# Side-chain changes in a minibinder against a superfamily II helicase

The target is a superfamily II DNA or RNA helicase from Prolixibacteraceae, possibly a single domain of it.

Target sequence: MKDSNGWKIVSTYSTKQAVDDGFLVKVDSEASKEAGIKFPVYLTRAAWDKYVEVPKGMEQVQNLSGRLWDVMFMFAFQARKVSSNFLQFDFISFLPDEGNWEPNEKLESPENRLNRLVTLKAVIQAQDFDDPSPAIFIMKPNED

Starting binder sequence: SVEEELEEAMERPARQVVAILLLRGVSLEEAERALEEMIEREGGMFKKFLERVLKEVRRRRAQ

Modelled complex:
């Protein structure tokens, strides 16, 4: 979409709108704060659905908050070691052995085929077009 | 309680930190020293998390 000048074709798709539309999930501020993260945290829908949402059939042995906190604490640990607005971090995700492996996932241990070593990336940038305060965006490594 | 839930929630990622450090070739001795230094510079709940990681490192060294 172009404005009246024709030269300011900048994406006007805001972080807020991405959250409202479901493309981003904002982490509850209490959860991120408890993990020692001082900035708002967003996950892409793709990362949230696979690594935070409880996989179908595992509701009796997994819960969403625990899976979320795994991601939060492992991000926080790696972020302390790196001085950059871009980083990658690993964590271990419990996932059904259903042939749904992705390039960012490895078998963590031959003893438990349900545990996957997962790599995600995080970008620290302005929260929104009109909000220069920093926020953290976590996604699969091949996402934009 | 929220505090009890958080303390239990720290257990898995604390074990994950240790597992990943070992996969990257960091010895338990090196991990213990690094964690002790990090803990001196941290506060709040993240410091408590690092203390859980340190406890796991020490537990494994005692075995």
């Amino acid at each position: 979409m172009k404005d009246s000048n024709g030269w300011k074709i900048v994406s006007t798709y805001s972080t807020k709108q991405a959250v409202d539309d479901g493309f981003l999930v904002k982490v509850d501020s209490e959860a991120s704060k408890e993990a020692g993260i001082k900035f708002p945290v967003y996950l892409t829908r793709a990362a949230w659905d696979k690594y935070v949402e409880v996989p179908k059939g595992m509701e009796q042995v997994q819960n969403l908050s625990g899976r979320l906190w795994d991601v939060m604490f492992m991000f926080a640990f790696q972020a302390r070691k790196v001085s950059s607005n871009f980083l990658q971090f690993d964590f271990i995700s419990f996932l059904p052995d259903e042939g749904n492996w992705e390039p960012n996932e490895k078998l963590e241990s031959p003893e438990n085929r349900l545990n996957r070593l997962v790599t995600l990336k995080a970008v620290i940038q302005a929260q929104d077009f009109d909000d220069p305060s920093p926020a953290i965006f976590i996604m699969k490594p091949n996402e934009d | 309680s929220v505090e009890e839930e958080l303390e239990e929630a720290m257990e898995r990622p604390a074990r994950q930190v240790v597992a990943i450090l070992l996969l990257r070739g960091v010895s338990l001795e090196e991990a213990e020293r690094a964690l002790e230094e990090m803990i001196e510079r941290e506060g709040g709940m993240f410091k408590k998390f690092l203390e859980r990681v340190l406890k796991e490192v020490r537990r494994r060294r005692a075995q």

All structures and binding effects described here are predicted by computation, not measured in a laboratory.

## 1. Leu6 to Gln, Ile20 to Val

In the binder's first helix, Leu6 packs against target Trp69 and Phe73, and Ile20 against target Asp90 and Leu117. Together, the changes push predicted binding sharply downward. Gln6 makes no steady contact, and Val20 trades target Leu117 for Met74. Lost nonpolar coverage, particularly over the aromatic pair, is a likely cause.

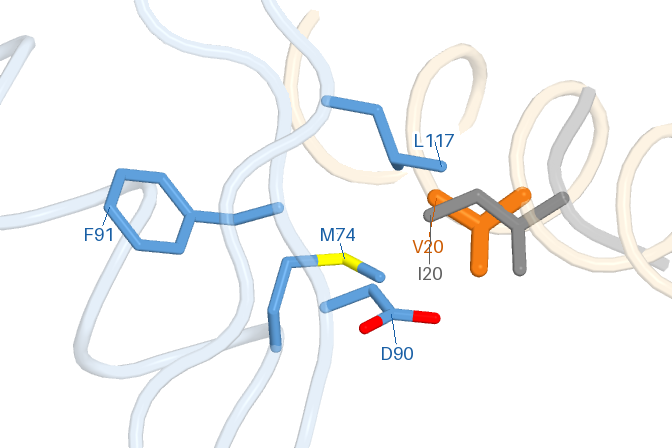
Ile20 to Val near target Met74, Asp90 and Leu117, with the old side chain gray, the new one orange and target residues blue. In every panel, a dashed line is a polar contact in that particular model; the text goes by what most predictions agree on, which may be fewer bonds.

## 2. Glu5 to Phe, Leu35 to Glu, Phe49 to Met

Binder Glu5 has no steady contact, Leu35 in the second helix grazes target Phe77, and Phe49 in the third meets target Phe73 and Phe77. The variant is probably a much worse binder. No reliable complex is predicted, although losing an aromatic ring and putting a charge near target Phe77 could both be costly.

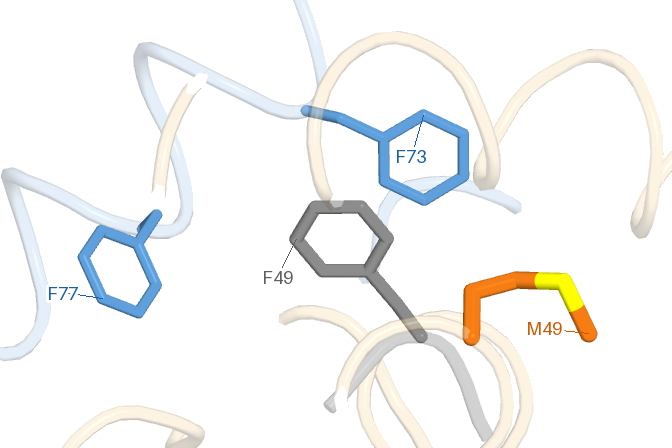
Phe49 to Met, overlaid on the parent pose, with target Phe73 and Phe77.

## 3. Gln16 to Ala, Met45 to Ile, Phe49 to Tyr

Binder Gln16 hydrogen-bonds to target Asp70 and the Ile92 backbone, and packs against Met74 and Ile92. Binder Met45 touches target Glu34, while Phe49 meets the two target phenylalanines. The computed effect is strongly unfavorable. The binder's placement becomes uncertain, perhaps partly because alanine cannot form the side-chain hydrogen bonds of Gln16.

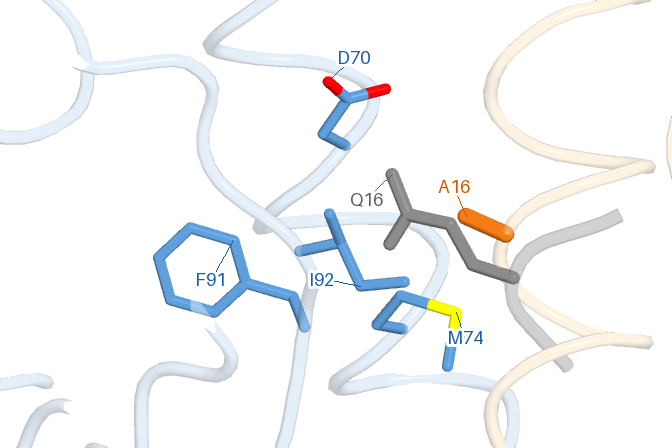
Gln16 to Ala, with target Asp70, Met74 and Ile92.

## 4. Val2 to Ala, Val17 to Leu, Ile20 to Phe

Binder Val2 has no steady contact, Val17 rests on target Met74 and Phe77, and Ile20 on target Asp90 and Leu117. Against the parent sequence, still the starting design, the predicted outcome is a large loss. No dependable binding arrangement emerges. Two larger side chains a helical turn apart may crowd the interface.

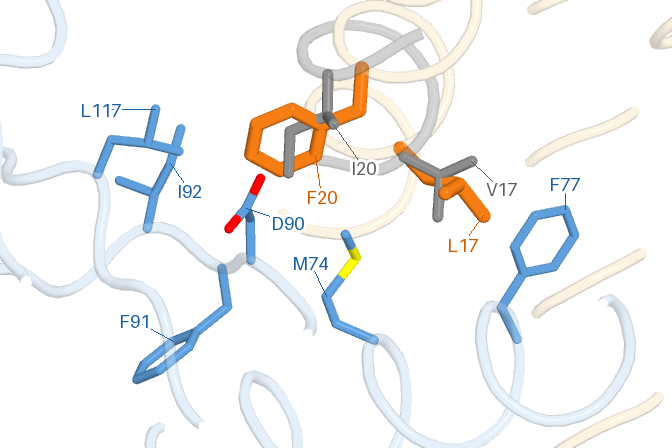
Ile20 to Phe and Val17 to Leu, with target Met74, Phe77, Asp90 and Leu117.

## 5. Glu5 to Asp, Met10 to Leu, Phe49 to Leu

Binder Met10 and Phe49 both touch target Phe73, Phe49 also reaches Phe77, and Glu5 has no steady partner. The model indicates a probable severe impairment and cannot place the binder confidently. Leucine stays nonpolar but may not reproduce the flat packing surface of Phe49.

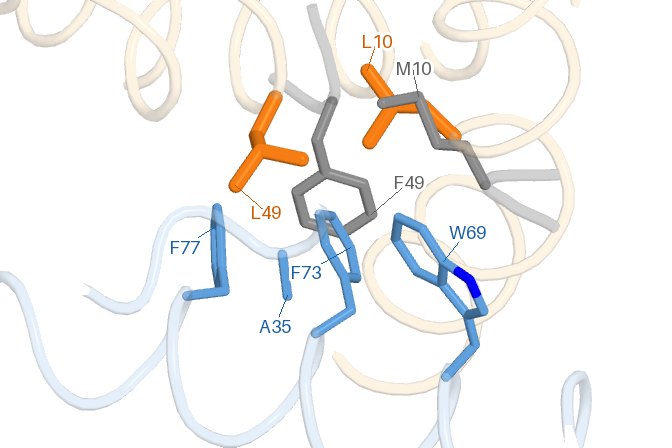
Phe49 to Leu and Met10 to Leu, with target Trp69, Phe73 and Phe77.

## 6. Arg12 to Phe, Gln16 to Val, Glu42 to Arg

Binder Arg12 forms a salt bridge with target Asp70, which Gln16 also hydrogen-bonds. Glu42, in a binder loop, pairs with target Arg80. Predicted binding is greatly diminished, with no trustworthy complex. The likely reason is that all these polar links disappear at once, while Arg42 could repel target Arg80.

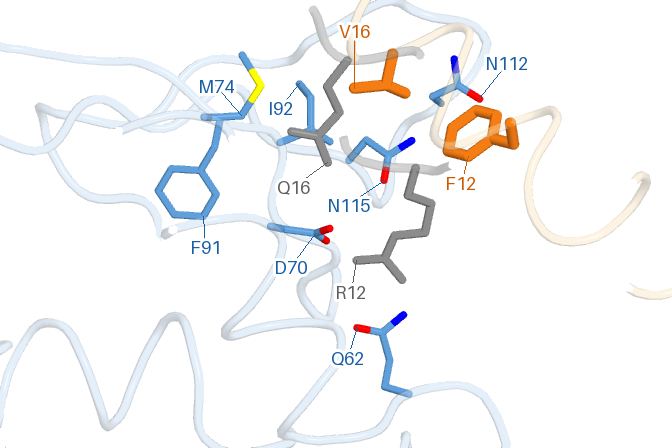
Gln16 to Val and Arg12 to Phe, with target Asp70, Met74 and Ile92.

## 7. Arg12 to Lys, Gln16 to Tyr, Leu35 to Met

Binder Arg12 and Gln16 share target Asp70, and Leu35 lies at the edge of target Phe77. The changes drive modelled binding far down, leaving the binder's position unresolved. Two are conservative, so suspicion falls on the rigid Tyr16 ring, which may fit poorly between target Asp70 and Ile92.

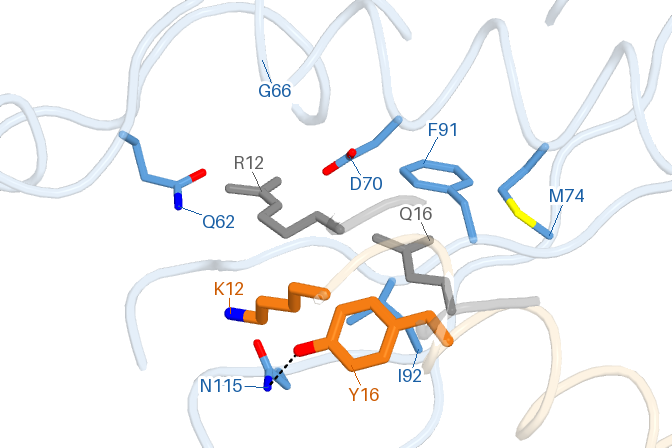
Gln16 to Tyr and Arg12 to Lys, with target Asp70, Met74 and Ile92.

## 8. Pro13 to Lys, Val17 to Ala, Phe46 to Tyr

Binder Pro13 touches target Phe73, and Val17 covers target Met74 and Phe77. Phe46, in the third helix, packs against target Ala76, Phe77 and Arg80. This variant probably binds far less well. The binder shifts, Lys13 meets target Asp70, Ala17 keeps only Met74, and Tyr46 hydrogen-bonds to the target Phe77 backbone. Binder Arg12 and Gln16 lose their bonds to Asp70, which the new contacts apparently fail to offset.

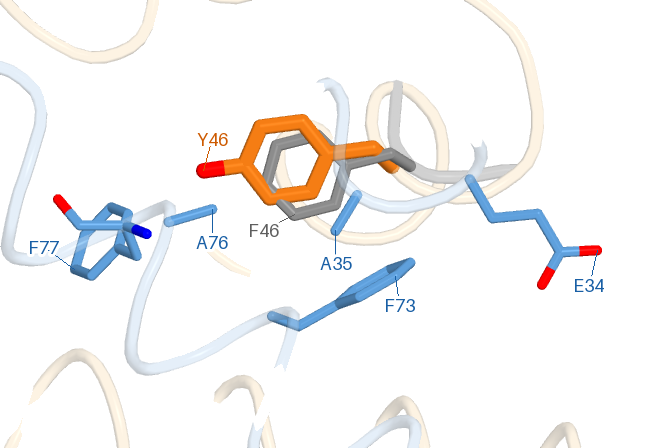
Phe46 to Tyr, with the parent overlaid on the new pose, near target Ala35, Phe73, Ala76 and Phe77.

## 9. Leu23 to Lys, Arg24 to Gln

Binder Leu23 brushes target Glu108. Arg24 forms a salt bridge with target Asp90 but also sits near the positive Lys81. The computed effect is favorable, and the variant becomes the parent sequence. Both new residues touch the target only lightly, while target Phe77 gains binder Leu21 as a partner and loses Phe49. Relieving repulsion from Lys81 may outweigh the lost salt bridge, and Lys23 may suit the acidic Glu108.

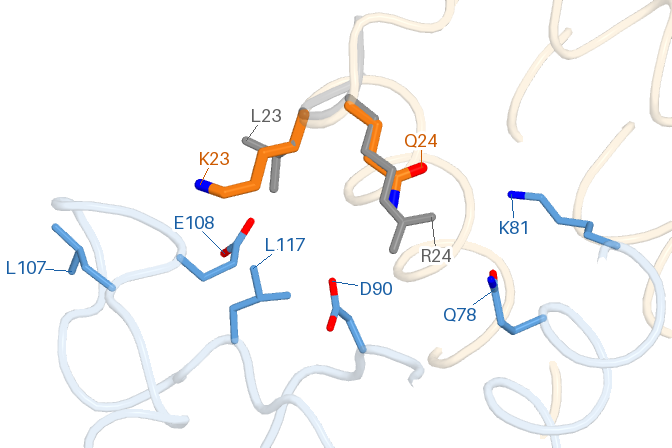
Arg24 to Gln and Leu23 to Lys, with target Lys81, Asp90, Glu108 and Leu117.

## 10. Ala9 to Glu, Val17 to Ile, Ala19 to Gln

Binder Ala9 rests on target Trp69, Val17 on target Met74 and Phe77, and Ala19 has no steady contact. Relative to the new parent sequence, the predicted result is a loss. Glu9 and Ile17 retain those partners, Gln19 skims target Ile92 and Glu108, and binder Phe46 exchanges target Phe77 for Ala35. These modest differences do not clearly explain the decline.

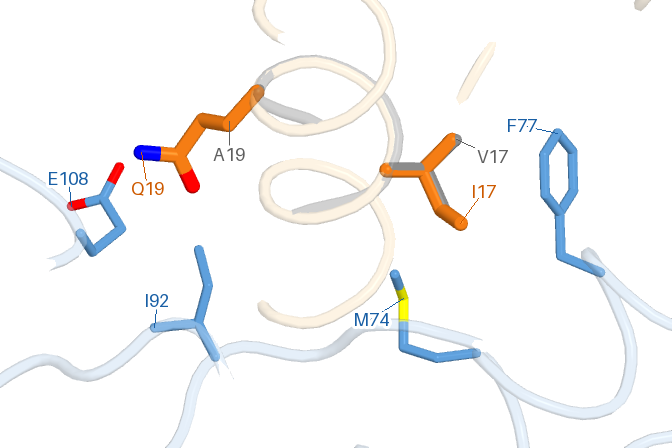
Val17 to Ile and Ala19 to Gln, with target Met74, Phe77, Ile92 and Glu108.

## 11. Ile20 to Met, Phe46 to Tyr, Leu50 to Ile

Binder Ile20 contacts target Asp90 and Leu117, Phe46 lies against target Ala76, Phe77 and Arg80, and Leu50 also meets Phe77. A major impairment is predicted, and no convincing complex forms. The changes largely preserve nonpolar character, suggesting that shape matters at one or more of these sites.

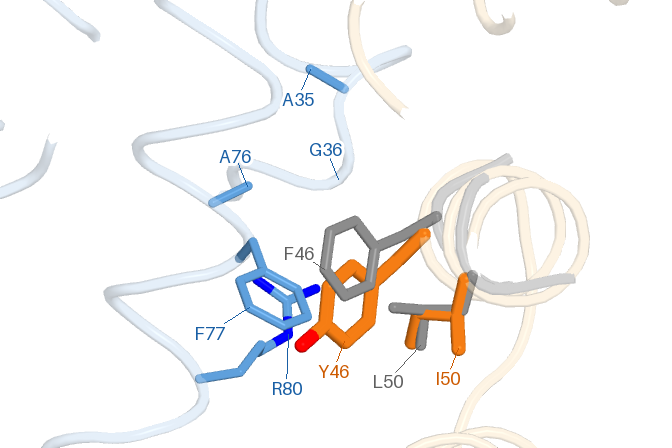
Phe46 to Tyr and Leu50 to Ile, overlaid on the parent pose, with target Ala76, Phe77 and Arg80.

## 12. Arg12 to Lys, Gln16 to Glu, Met38 to Trp

Binder Arg12 and Gln16 engage target Asp70, while Met38 in the second helix packs against target Phe77 and Arg80. Expected binding is much diminished, and the docking is uncertain. Glu16 would put a negative charge beside Asp70, and Trp38 may be too bulky.

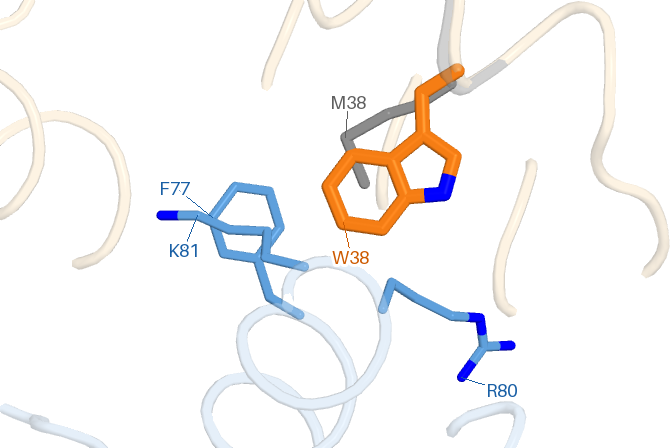
Met38 to Trp, overlaid on the parent pose, with target Phe77, Arg80 and Lys81.

## 13. Pro13 to Met, Gln16 to Lys, Ala19 to Val

Binder Pro13 touches target Phe73, Gln16 links target Asp70 and Ile92, and Ala19 has no steady partner. The changes move predicted binding upward and are carried into the parent sequence.

Met13 spans target Trp69 and Phe73, and Val19 packs against target Ile92 and Glu108. Lys16 keeps contact with Ile92 and takes over the Asp70 salt bridge from binder Arg12. Binder Val2 and Glu5 now reach Trp69, although Met10 leaves Phe73. Broader packing and the new charge pair probably help, as may removing a proline from the helix, but their contributions cannot be separated.

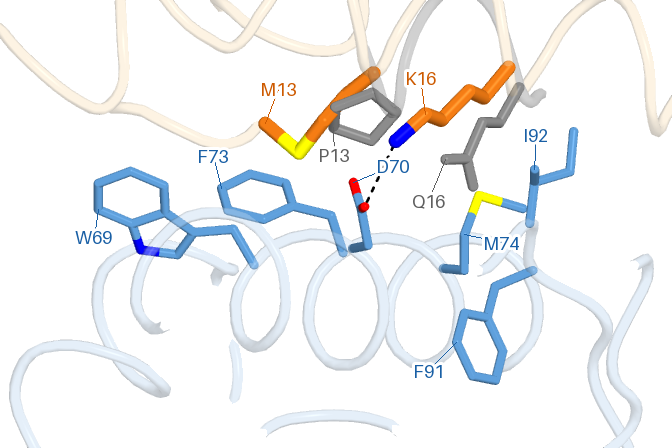
Gln16 to Lys and Pro13 to Met, with target Trp69, Asp70, Phe73 and Ile92.

## 14. Leu6 to Glu, Phe46 to Met

Binder Leu6 now contacts target Glu34, Trp69 and Phe73, and Phe46 contacts target Ala35, Phe73, Ala76 and Arg80. The result is probably a far weaker binder. Glu6 gives up its packing and sits near the like-charged Glu34, while Met46 retains only Ala76 and Arg80. Binder Val2 and Glu5 also leave target Trp69. Repulsion and an uncovered aromatic surface are plausible causes.

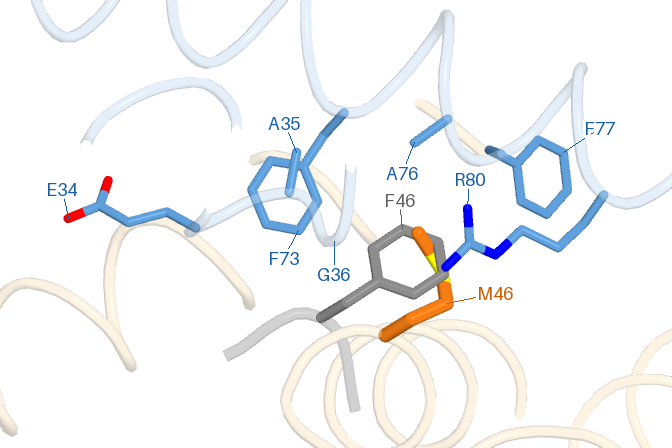
Phe46 to Met, with target Ala35, Phe73, Ala76 and Arg80.

## 15. Phe46 to Trp, Leu50 to Lys

Binder Phe46 sits among target Ala35, Phe73, Ala76 and Arg80, and Leu50 rests on target Phe77. The modelled effect is highly unfavorable, with no credible placement of the binder. Tryptophan may overfill a site suited to phenylalanine, and lysine brings charge to a nonpolar contact.

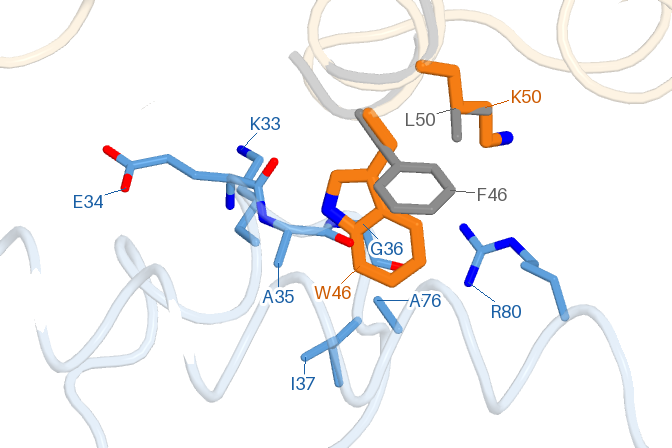
Phe46 to Trp and Leu50 to Lys, overlaid on the parent pose, with target Ala35, Ala76 and Arg80.

## 16. Lys16 to Arg, Leu21 to Trp, Leu50 to Phe

Binder Lys16 pairs with target Asp70 and touches Ile92, while Leu21 and Leu50 both pack against target Phe77. Compared with the parent sequence, the computed outcome is a heavy loss, without a well-defined complex. Arginine preserves the charge, so added bulk, there or around Phe77, is the likelier problem.

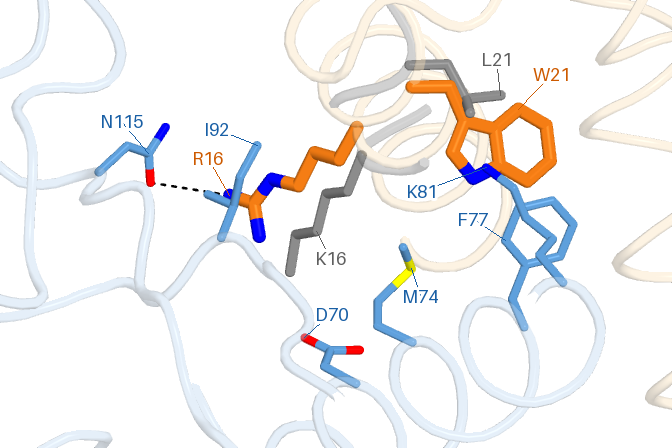
Lys16 to Arg and Leu21 to Trp, with target Asp70, Phe77 and Ile92.

## Final design and target preferences

The best design comes from step 13 and combines Pro13 to Met, Gln16 to Lys, Ala19 to Val, Leu23 to Lys and Arg24 to Gln. It is predicted to bind far better than the starting design, through a confidently modelled interface.

Final binder sequence: SVEEELEEAMERMARKVVVILLKQGVSLEEAERALEEMIEREGGMFKKFLERVLKEVRRRRAQ

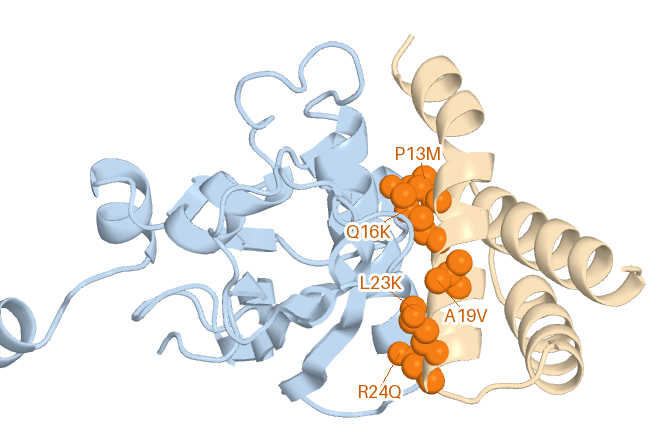
The final complex, with the target pale blue, the binder pale orange and the changed side chains as orange spheres.

Because every step combines changes, preferences at single positions are inferences. The predictions favor close nonpolar packing along the target helix bearing Trp69, Phe73 and Phe77. Binder Leu6, Ala9 and Met13 cover Trp69, while Leu6, Met13, Phe46 and Phe49 surround Phe73. Aliphatic side chains at binder positions 17, 21, 35, 38 and 50 enclose Phe77, and Val19 and Ile20 extend the packing to target Ile92.

Around this core, the predictions favor complementary charges: binder Lys16 with target Asp70, and binder Glu42 with target Arg80. Binder Lys23 hydrogen-bonds to the target Glu108 backbone, and neutral Gln24 avoids repelling target Lys81.

They disfavor polar residues at binder position 6, like charges facing target Glu34, Asp70 or Arg80, and extra bulk around target Phe77. They also favor keeping binder Val17, Ile20, Phe46, Phe49 and Leu50, since every variant replacing any of them is predicted to bind less well.